A nanobody aimed at this molybdenum cofactor carrier from Gammaproteobacteria faces a mixed surface, where oily and aromatic side chains lie among polar and charged ones. The chemical problem is to cover the oily groups without burying the polar ones unpartnered. All structures and binding effects here come from computer prediction, and none from a laboratory test.

Target sequence: MAEDGRIPDKYPLIILAESGYRKRTKQNVRDSDATVIIYFDYIYPKGGTELTLLECIKQSKAYLLIDGNEVSIERAAERIYLFCHQNNITTLNVAGPKGVSLPQAHSYTQHVITQMLNKIMNQDQPQT

Starting nanobody: QVQLQESGGGLVQAGGSLRLSCAASGRGFSSYAMGWYRQAPGKERELVATINRGGSPLYADSVRGRFTIARDNAKNTVYLQMNSLNPEDTAVYYCNADEGIKYGVEGDQYWGQGTQVTVSS

Folding the sequences together gives this model.
Amino acid sequence: MAEDGRIPDKYPLIILAESGYRKRTKQNVRDSDATVIIYFDYIYPKGGTELTLLECIKQSKAYLLIDGNEVSIERAAERIYLFCHQNNITTLNVAGPKGVSLPQAHSYTQHVITQMLNKIMNQDQPQT
Amino acid sequence: QVQLQESGGGLVQAGGSLRLSCAASGRGFSSYAMGWYRQAPGKERELVATINRGGSPLYADSVRGRFTIARDNAKNTVYLQMNSLNPEDTAVYYCNADEGIKYGVEGDQYWGQGTQVTVSS
């Protein structure tokens, strides 16, 4: 164990989240290695989720689509975890419906990201 | 277009060790994430370990600290060193080559035929 007084507190993943501004969406896609887009049944034309997808395509950035109505929290967390590992992602942008529009969507996304981050933290901790 | 062949399985006593090997034939071994999955009777196939193109490993919680995955791109081979085996590790172990998801669409995946690992008490 390193004796500088720290096991690294930061696992190698930084999460960016949508702010609702179009300029911020383009910037978050640009400033991340990849984007996870969580949607529920549909990605509506001209909505913020579609904007995020179009930005990923325009900028040739890796992305993962998860339908939160079809994929359990546990499976989604595992898919995101594997996606990040396989693509060497250190900064992940997370996009989805605004919480005020779909309160259950916010809870789903929060639980998914929490479980995914826990898997990463367990890999970085020494076993003793 | 990669074909995978596992070897090294067998019967071992609890506390023992085994080393699994997976030889890849065909092209593009270095472009895949390589991994080991296992399936016990009556259970779903689960990830055991994966190693990305850059050689960074990732382990399931149940095996972390006991198993080590490594890849040798010169020999087109991936290994799983399994130490401190217990009966719960009994399963068919499958080698996997995976391009992964990059642009919203799953890339190519390939599977071996599997090798049996049996851990007796």

Numbering runs sequentially along each chain and follows no antibody scheme. Each step alters the parent, meaning the best design so far. Substitutions are always in the binder, and the residues they contact are the target's.

## Step 1: L58N

Q: The starting design has no reliable docked position, so CDR2 residue L58 has no known partners. Should L58N go into affinity maturation?

A: No; it is predicted to undermine binding, and the parent stays. Replacing a hydrocarbon with an amide leaves the docking unresolved, so no contacts explain the loss.

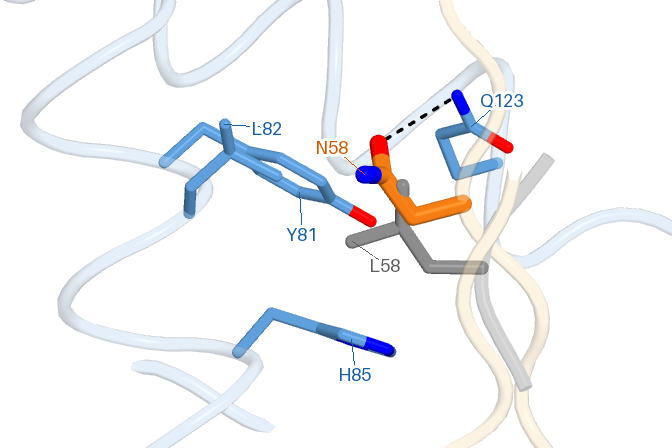
L58N near target Y81, L82, H85 and Q123, with the old side chain gray, the new one orange and target residues blue. Here and below, any dashes link polar atoms that lie close in one sampled model; only those that persist from model to model count as bonds in the text.

## Step 2: N52Q+Y103K

Q: Neither N52 in CDR2 nor Y103 in CDR3 has established contacts. How does N52Q+Y103K change affinity?

A: It probably lowers it, by the prediction, and both are dropped. One lengthens an amide and the other trades a ring for a positive charge. Placement remains uncertain, and neither can be singled out.

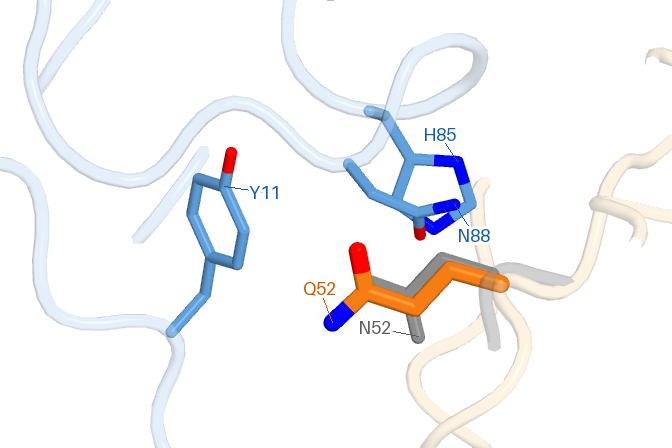
N52Q with target Y11, H85 and N88, the old binder laid onto the new pose.

## Step 3: I51T

Q: CDR2 residue I51 also lacks assigned partners. Can you tell how binding shifts with I51T?

A: The predicted shift is downward, so isoleucine stays. No trustworthy complex emerges. This position usually faces a nanobody's core, which a smaller, polar threonine might fill less well.

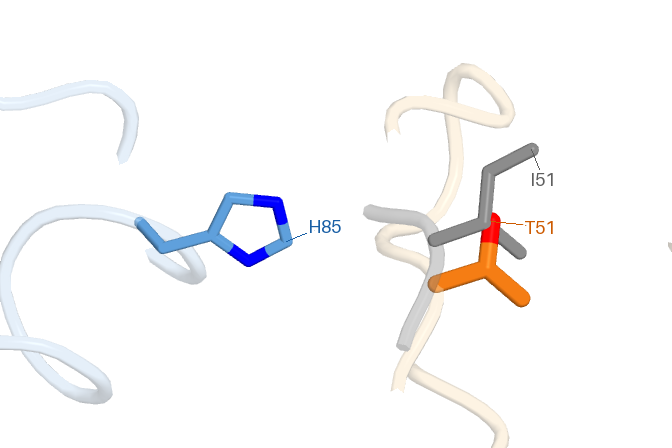
I51T with target H85.

## Step 4: L58F

Q: L58F puts an aromatic ring in place of the still unplaced leucine. Is binding increased, decreased or unchanged?

A: Decreased, as modelled, and the parent stands. The binder again fails to settle, so the result says little about what surrounds this position.

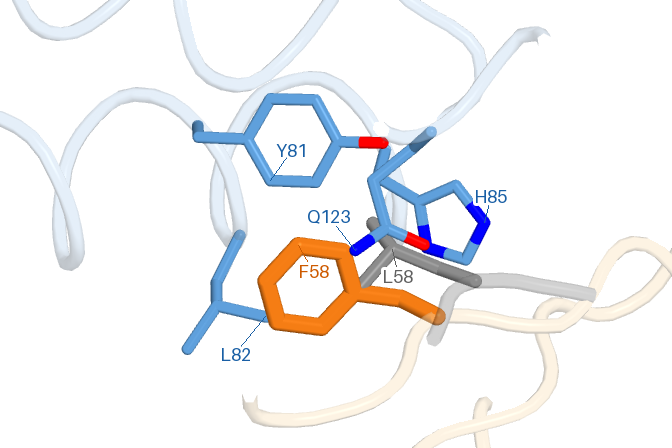
L58F with target Y81, L82, H85 and Q123.

## Step 5: P57T

Q: P57 in CDR2 has no dependable contacts either. What's the verdict on P57T?

A: Unfavorable: weaker predicted binding, so proline stays. The docking is still doubtful. Proline restricts the backbone, and threonine may loosen the loop.

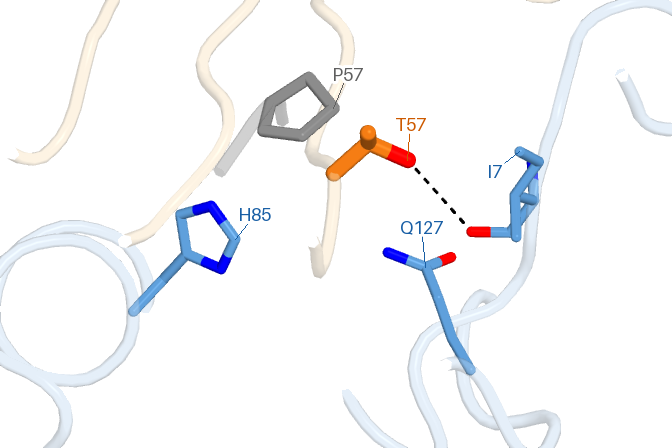
P57T with target I7, H85 and Q127.

## Step 6: Y59G

Q: Y59G removes the whole side chain from a CDR2 tyrosine with no defined partners. Should it be carried forward?

A: Yes; it is predicted to boost binding greatly, and it becomes the parent. The nanobody now docks credibly, although G59 only grazes I7 and Y81. The benefit is probably indirect: losing the ring may clear an obstruction, or glycine may allow a different backbone shape.

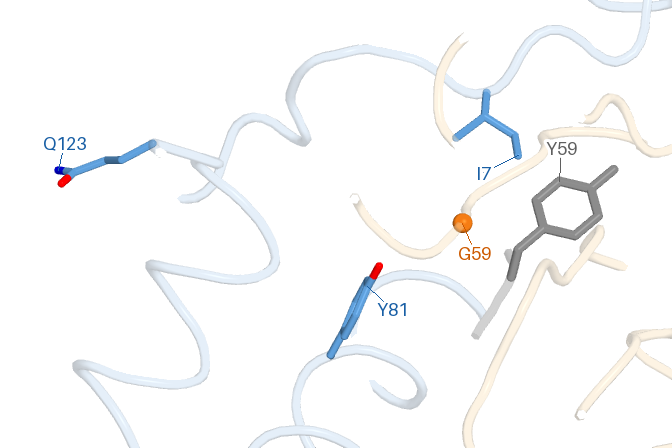
Y59G with target I7, Y81 and Q123.

## Step 7: G100R

Q: G100 in CDR3 just brushes Q86. How does G100R change affinity?

A: Predicted affinity falls sharply, and glycine stays. The variant no longer docks convincingly. A long, charged side chain may not fit here, or the loop may need glycine's flexibility.

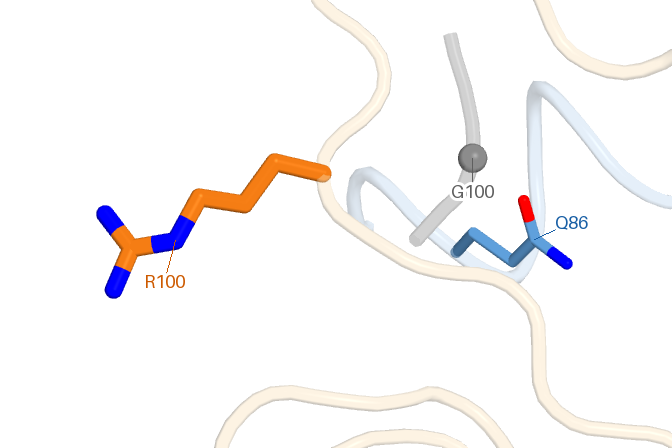
G100R with target Q86, the variant laid onto the earlier design's pose.

## Step 8: R53T+G59Y

Q: In CDR2, R53 lightly contacts Q86 and N87, while G59 skims I7 and Y81. Which way does binding shift with R53T+G59Y?

A: Far downward in the prediction, so neither is kept. The binder moves: T53 finds no lasting partner and Y59 grazes Q123. Binder P57 leaves G5, and framework R64 loses its packing and salt bridge with D9. Instead, binder L58 rests on Q123 and R64 hydrogen-bonds to the backbone of Q123 and Q125. Step 6 makes the restored tyrosine the likely cause, though R53T is not tested alone.

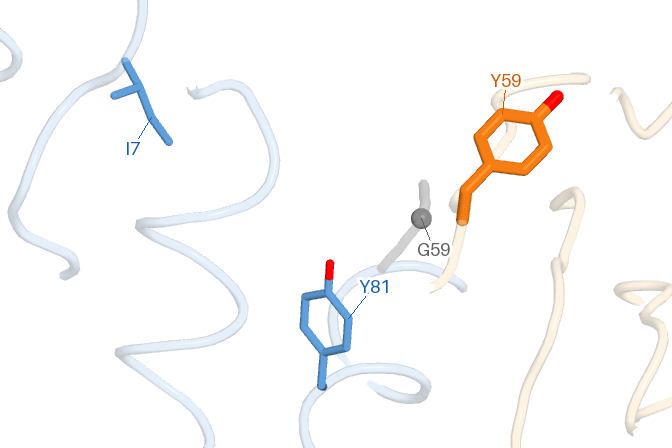
G59Y with target I7 and Y81.

## Step 9: P57S

Q: Binder P57 now lies against G5 and R6, near the target's N-terminus. Does P57S leave binding increased, decreased or unchanged?

A: Greatly decreased, as computed, and proline remains. The docking becomes unreliable. Both serine and threonine fare worse here, suggesting that proline's rigidity or its nonpolar ring matters.

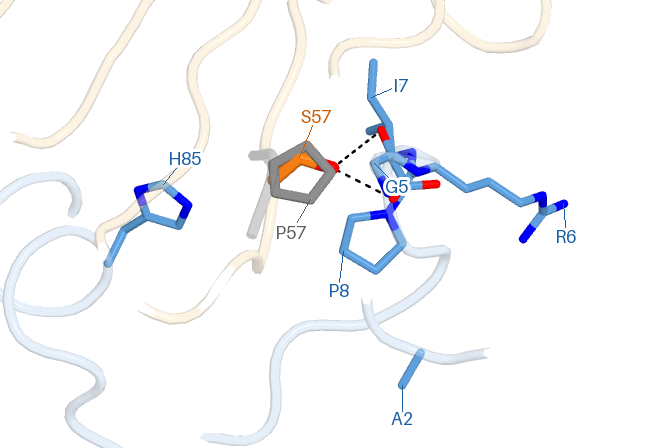
P57S with target A2, G5, R6, I7, P8 and H85.

## Step 10: Y103F

Q: Binder Y103 packs against K61, A62 and Y63, and its backbone hydrogen-bonds to Y63. What's the verdict on Y103F?

A: Strongly unfavorable: much weaker predicted binding, so tyrosine stays. Removing just the hydroxyl leaves no dependable pose. The contacts do not explain this, since phenylalanine retains both ring and backbone.

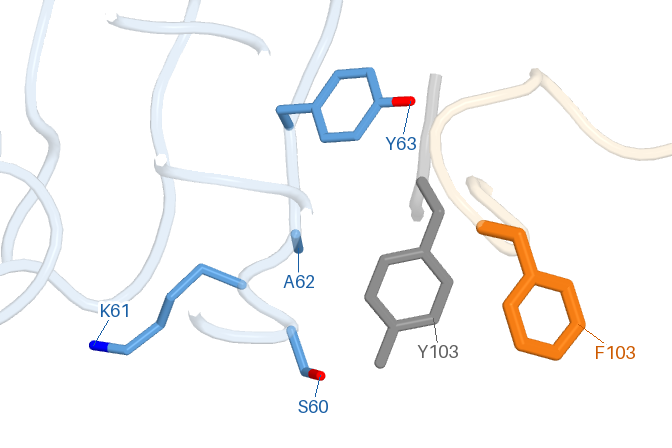
Y103F with target S60, K61, A62 and Y63.

## Step 11: E106H

Q: E106 in CDR3 has no consistent contact with the target. Should E106H go into the next round?

A: No; it is expected to undermine binding badly. The binder loses its defined position, with no broken contact at 106 to account for it. The negative charge may help at a distance or shape the loop.

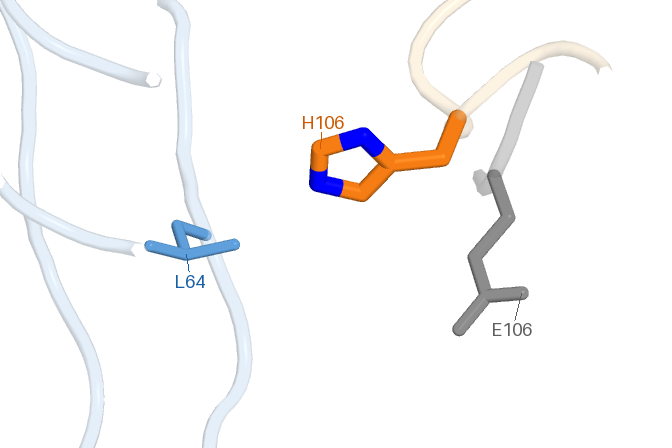
E106H with target L64, the variant laid onto the earlier design's pose.

## Step 12: A33L

Q: A33 in CDR1 rests against Q86. How does A33L change affinity?

A: It raises predicted affinity, and this variant becomes the parent. L33 reaches L82 and H85 as well as Q86, probably filling space along the target helix that a methyl group leaves empty. Binder T50 gains hydrogen bonds to Y81 and H85 and packs against Y81. The gain comes despite the loss of binder R64's salt bridge to D9 and binder D98's hydrogen bond to Q86.

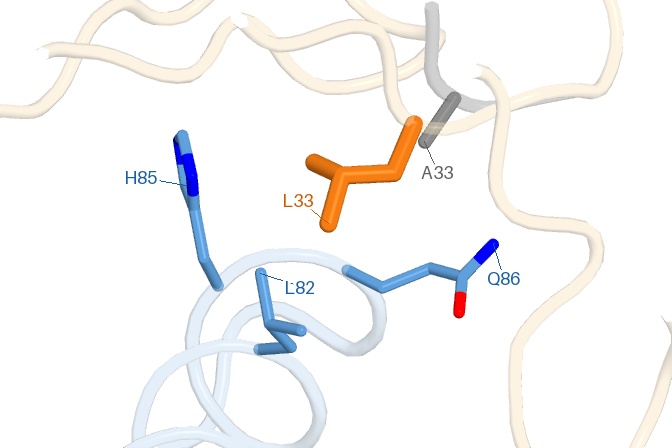
A33L with target L82, H85 and Q86.

## Step 13: R53S+L58F

Q: Binder R53 now leans on Q86. L58 packs against Y11, Y81 and H85, with a backbone hydrogen bond to Y81. How does binding shift with R53S+L58F?

A: Upward, as modelled, and both join the parent. S53 hydrogen-bonds to Q86 through its backbone, perhaps because a short side chain permits a closer approach. F58 spreads across P8, K10, Y11, Y81 and M121, a largely nonpolar patch. Binder D61 gains a hydrogen bond to N122 and V105 meets L65, while P57 loses E3 and R6. This step alone cannot divide the credit.

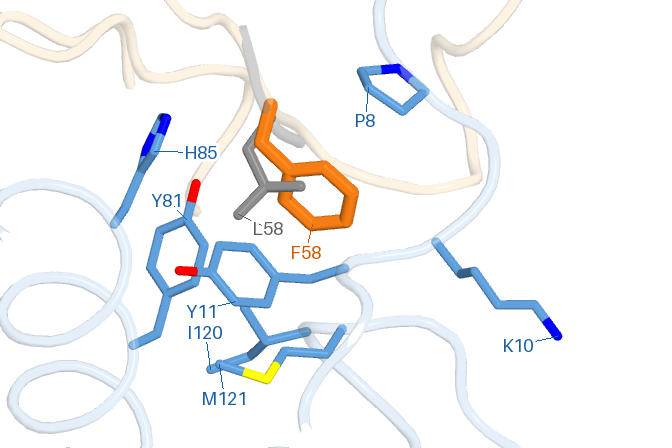
L58F with target P8, K10, Y11, Y81, H85, I120 and M121.

## Step 14: F58L

Q: F58L takes the ring away from that patch while keeping S53. Is binding increased, decreased or unchanged?

A: About unchanged in the prediction, so the parent keeps F58. Leucine covers Y11, Y81, H85 and I120, and S53 adds a hydrogen bond to Q86. Either hydrophobic residue seems to serve, which points to R53S as the main source of the previous gain. This also fits step 4, where phenylalanine alone brings no benefit.

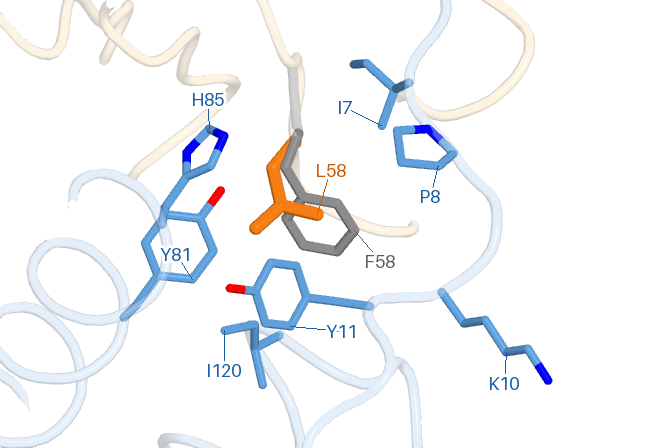
F58L with target I7, P8, K10, Y11, Y81, H85 and I120.

## Step 15: I101F

Q: I101 in CDR3 hydrogen-bonds to N87 through its backbone. What's the verdict on I101F?

A: Unfavorable: weaker predicted binding, so isoleucine stays. F101 makes only glancing contact with F83 and N87, and the hydrogen bond is gone. The bulkier ring may pull the backbone out of line.

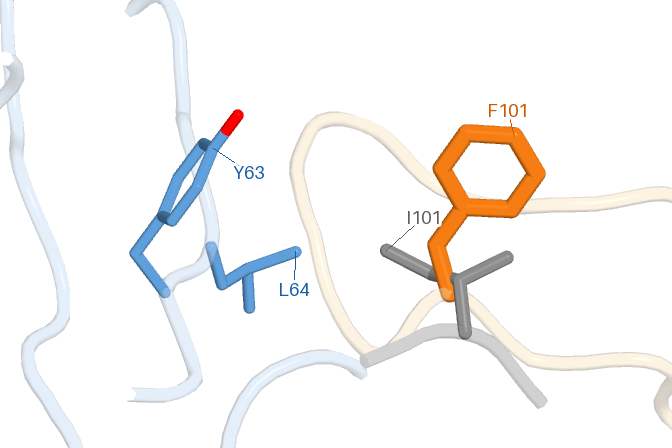
I101F with target Y63 and L64.

## What this target wants

The best design is the step 13 variant, A33L+R53S+L58F+Y59G. It has a confidently modelled interface and is predicted to bind far better than the start.

Final nanobody: QVQLQESGGGLVQAGGSLRLSCAASGRGFSSYLMGWYRQAPGKERELVATINSGGSPFGADSVRGRFTIARDNAKNTVYLQMNSLNPEDTAVYYCNADEGIKYGVEGDQYWGQGTQVTVSS

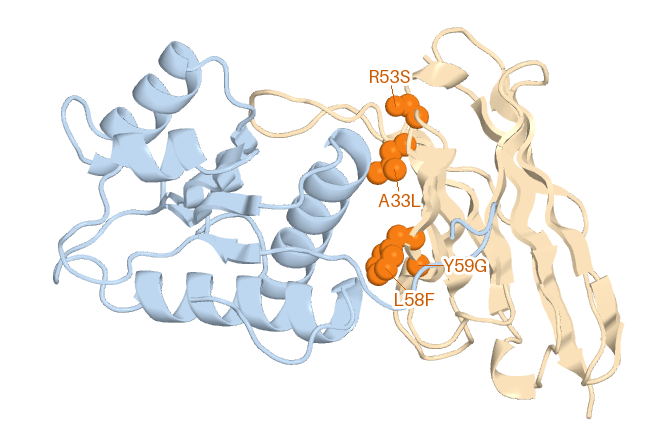
The final complex, with the target pale blue, the binder pale orange and side chains that differ from the start as orange spheres.

The predictions favor a binder centered on the target's helical Y81, L82, H85 and Q86. Leucine at binder 33 and framework L47 supply nonpolar packing, and either phenylalanine or leucine at 58 covers Y11 and Y81. Short polar side chains, T50 and N52, hydrogen-bond around H85, as do the backbones of S31, S53 and S56 along this helix end. At 53, serine appears preferable to arginine.

Binder residues 102 to 105 run alongside the target's Y63 to L65 strand, pairing backbone to backbone, while I101 holds N87. Binder E106 forms a salt bridge with R79 in the final model, which argues for keeping an acid there. At the edges, binder P57 meets G5, R64 engages I7 through D9, and D61 reaches N122.

The predictions also favor glycine at binder 59 and 100, proline at 57 and tyrosine at 103. They argue against bulk at 59 and 100, serine or threonine at 57, phenylalanine at 101 or 103, and histidine at 106, even where the existing side chain hardly meets the target.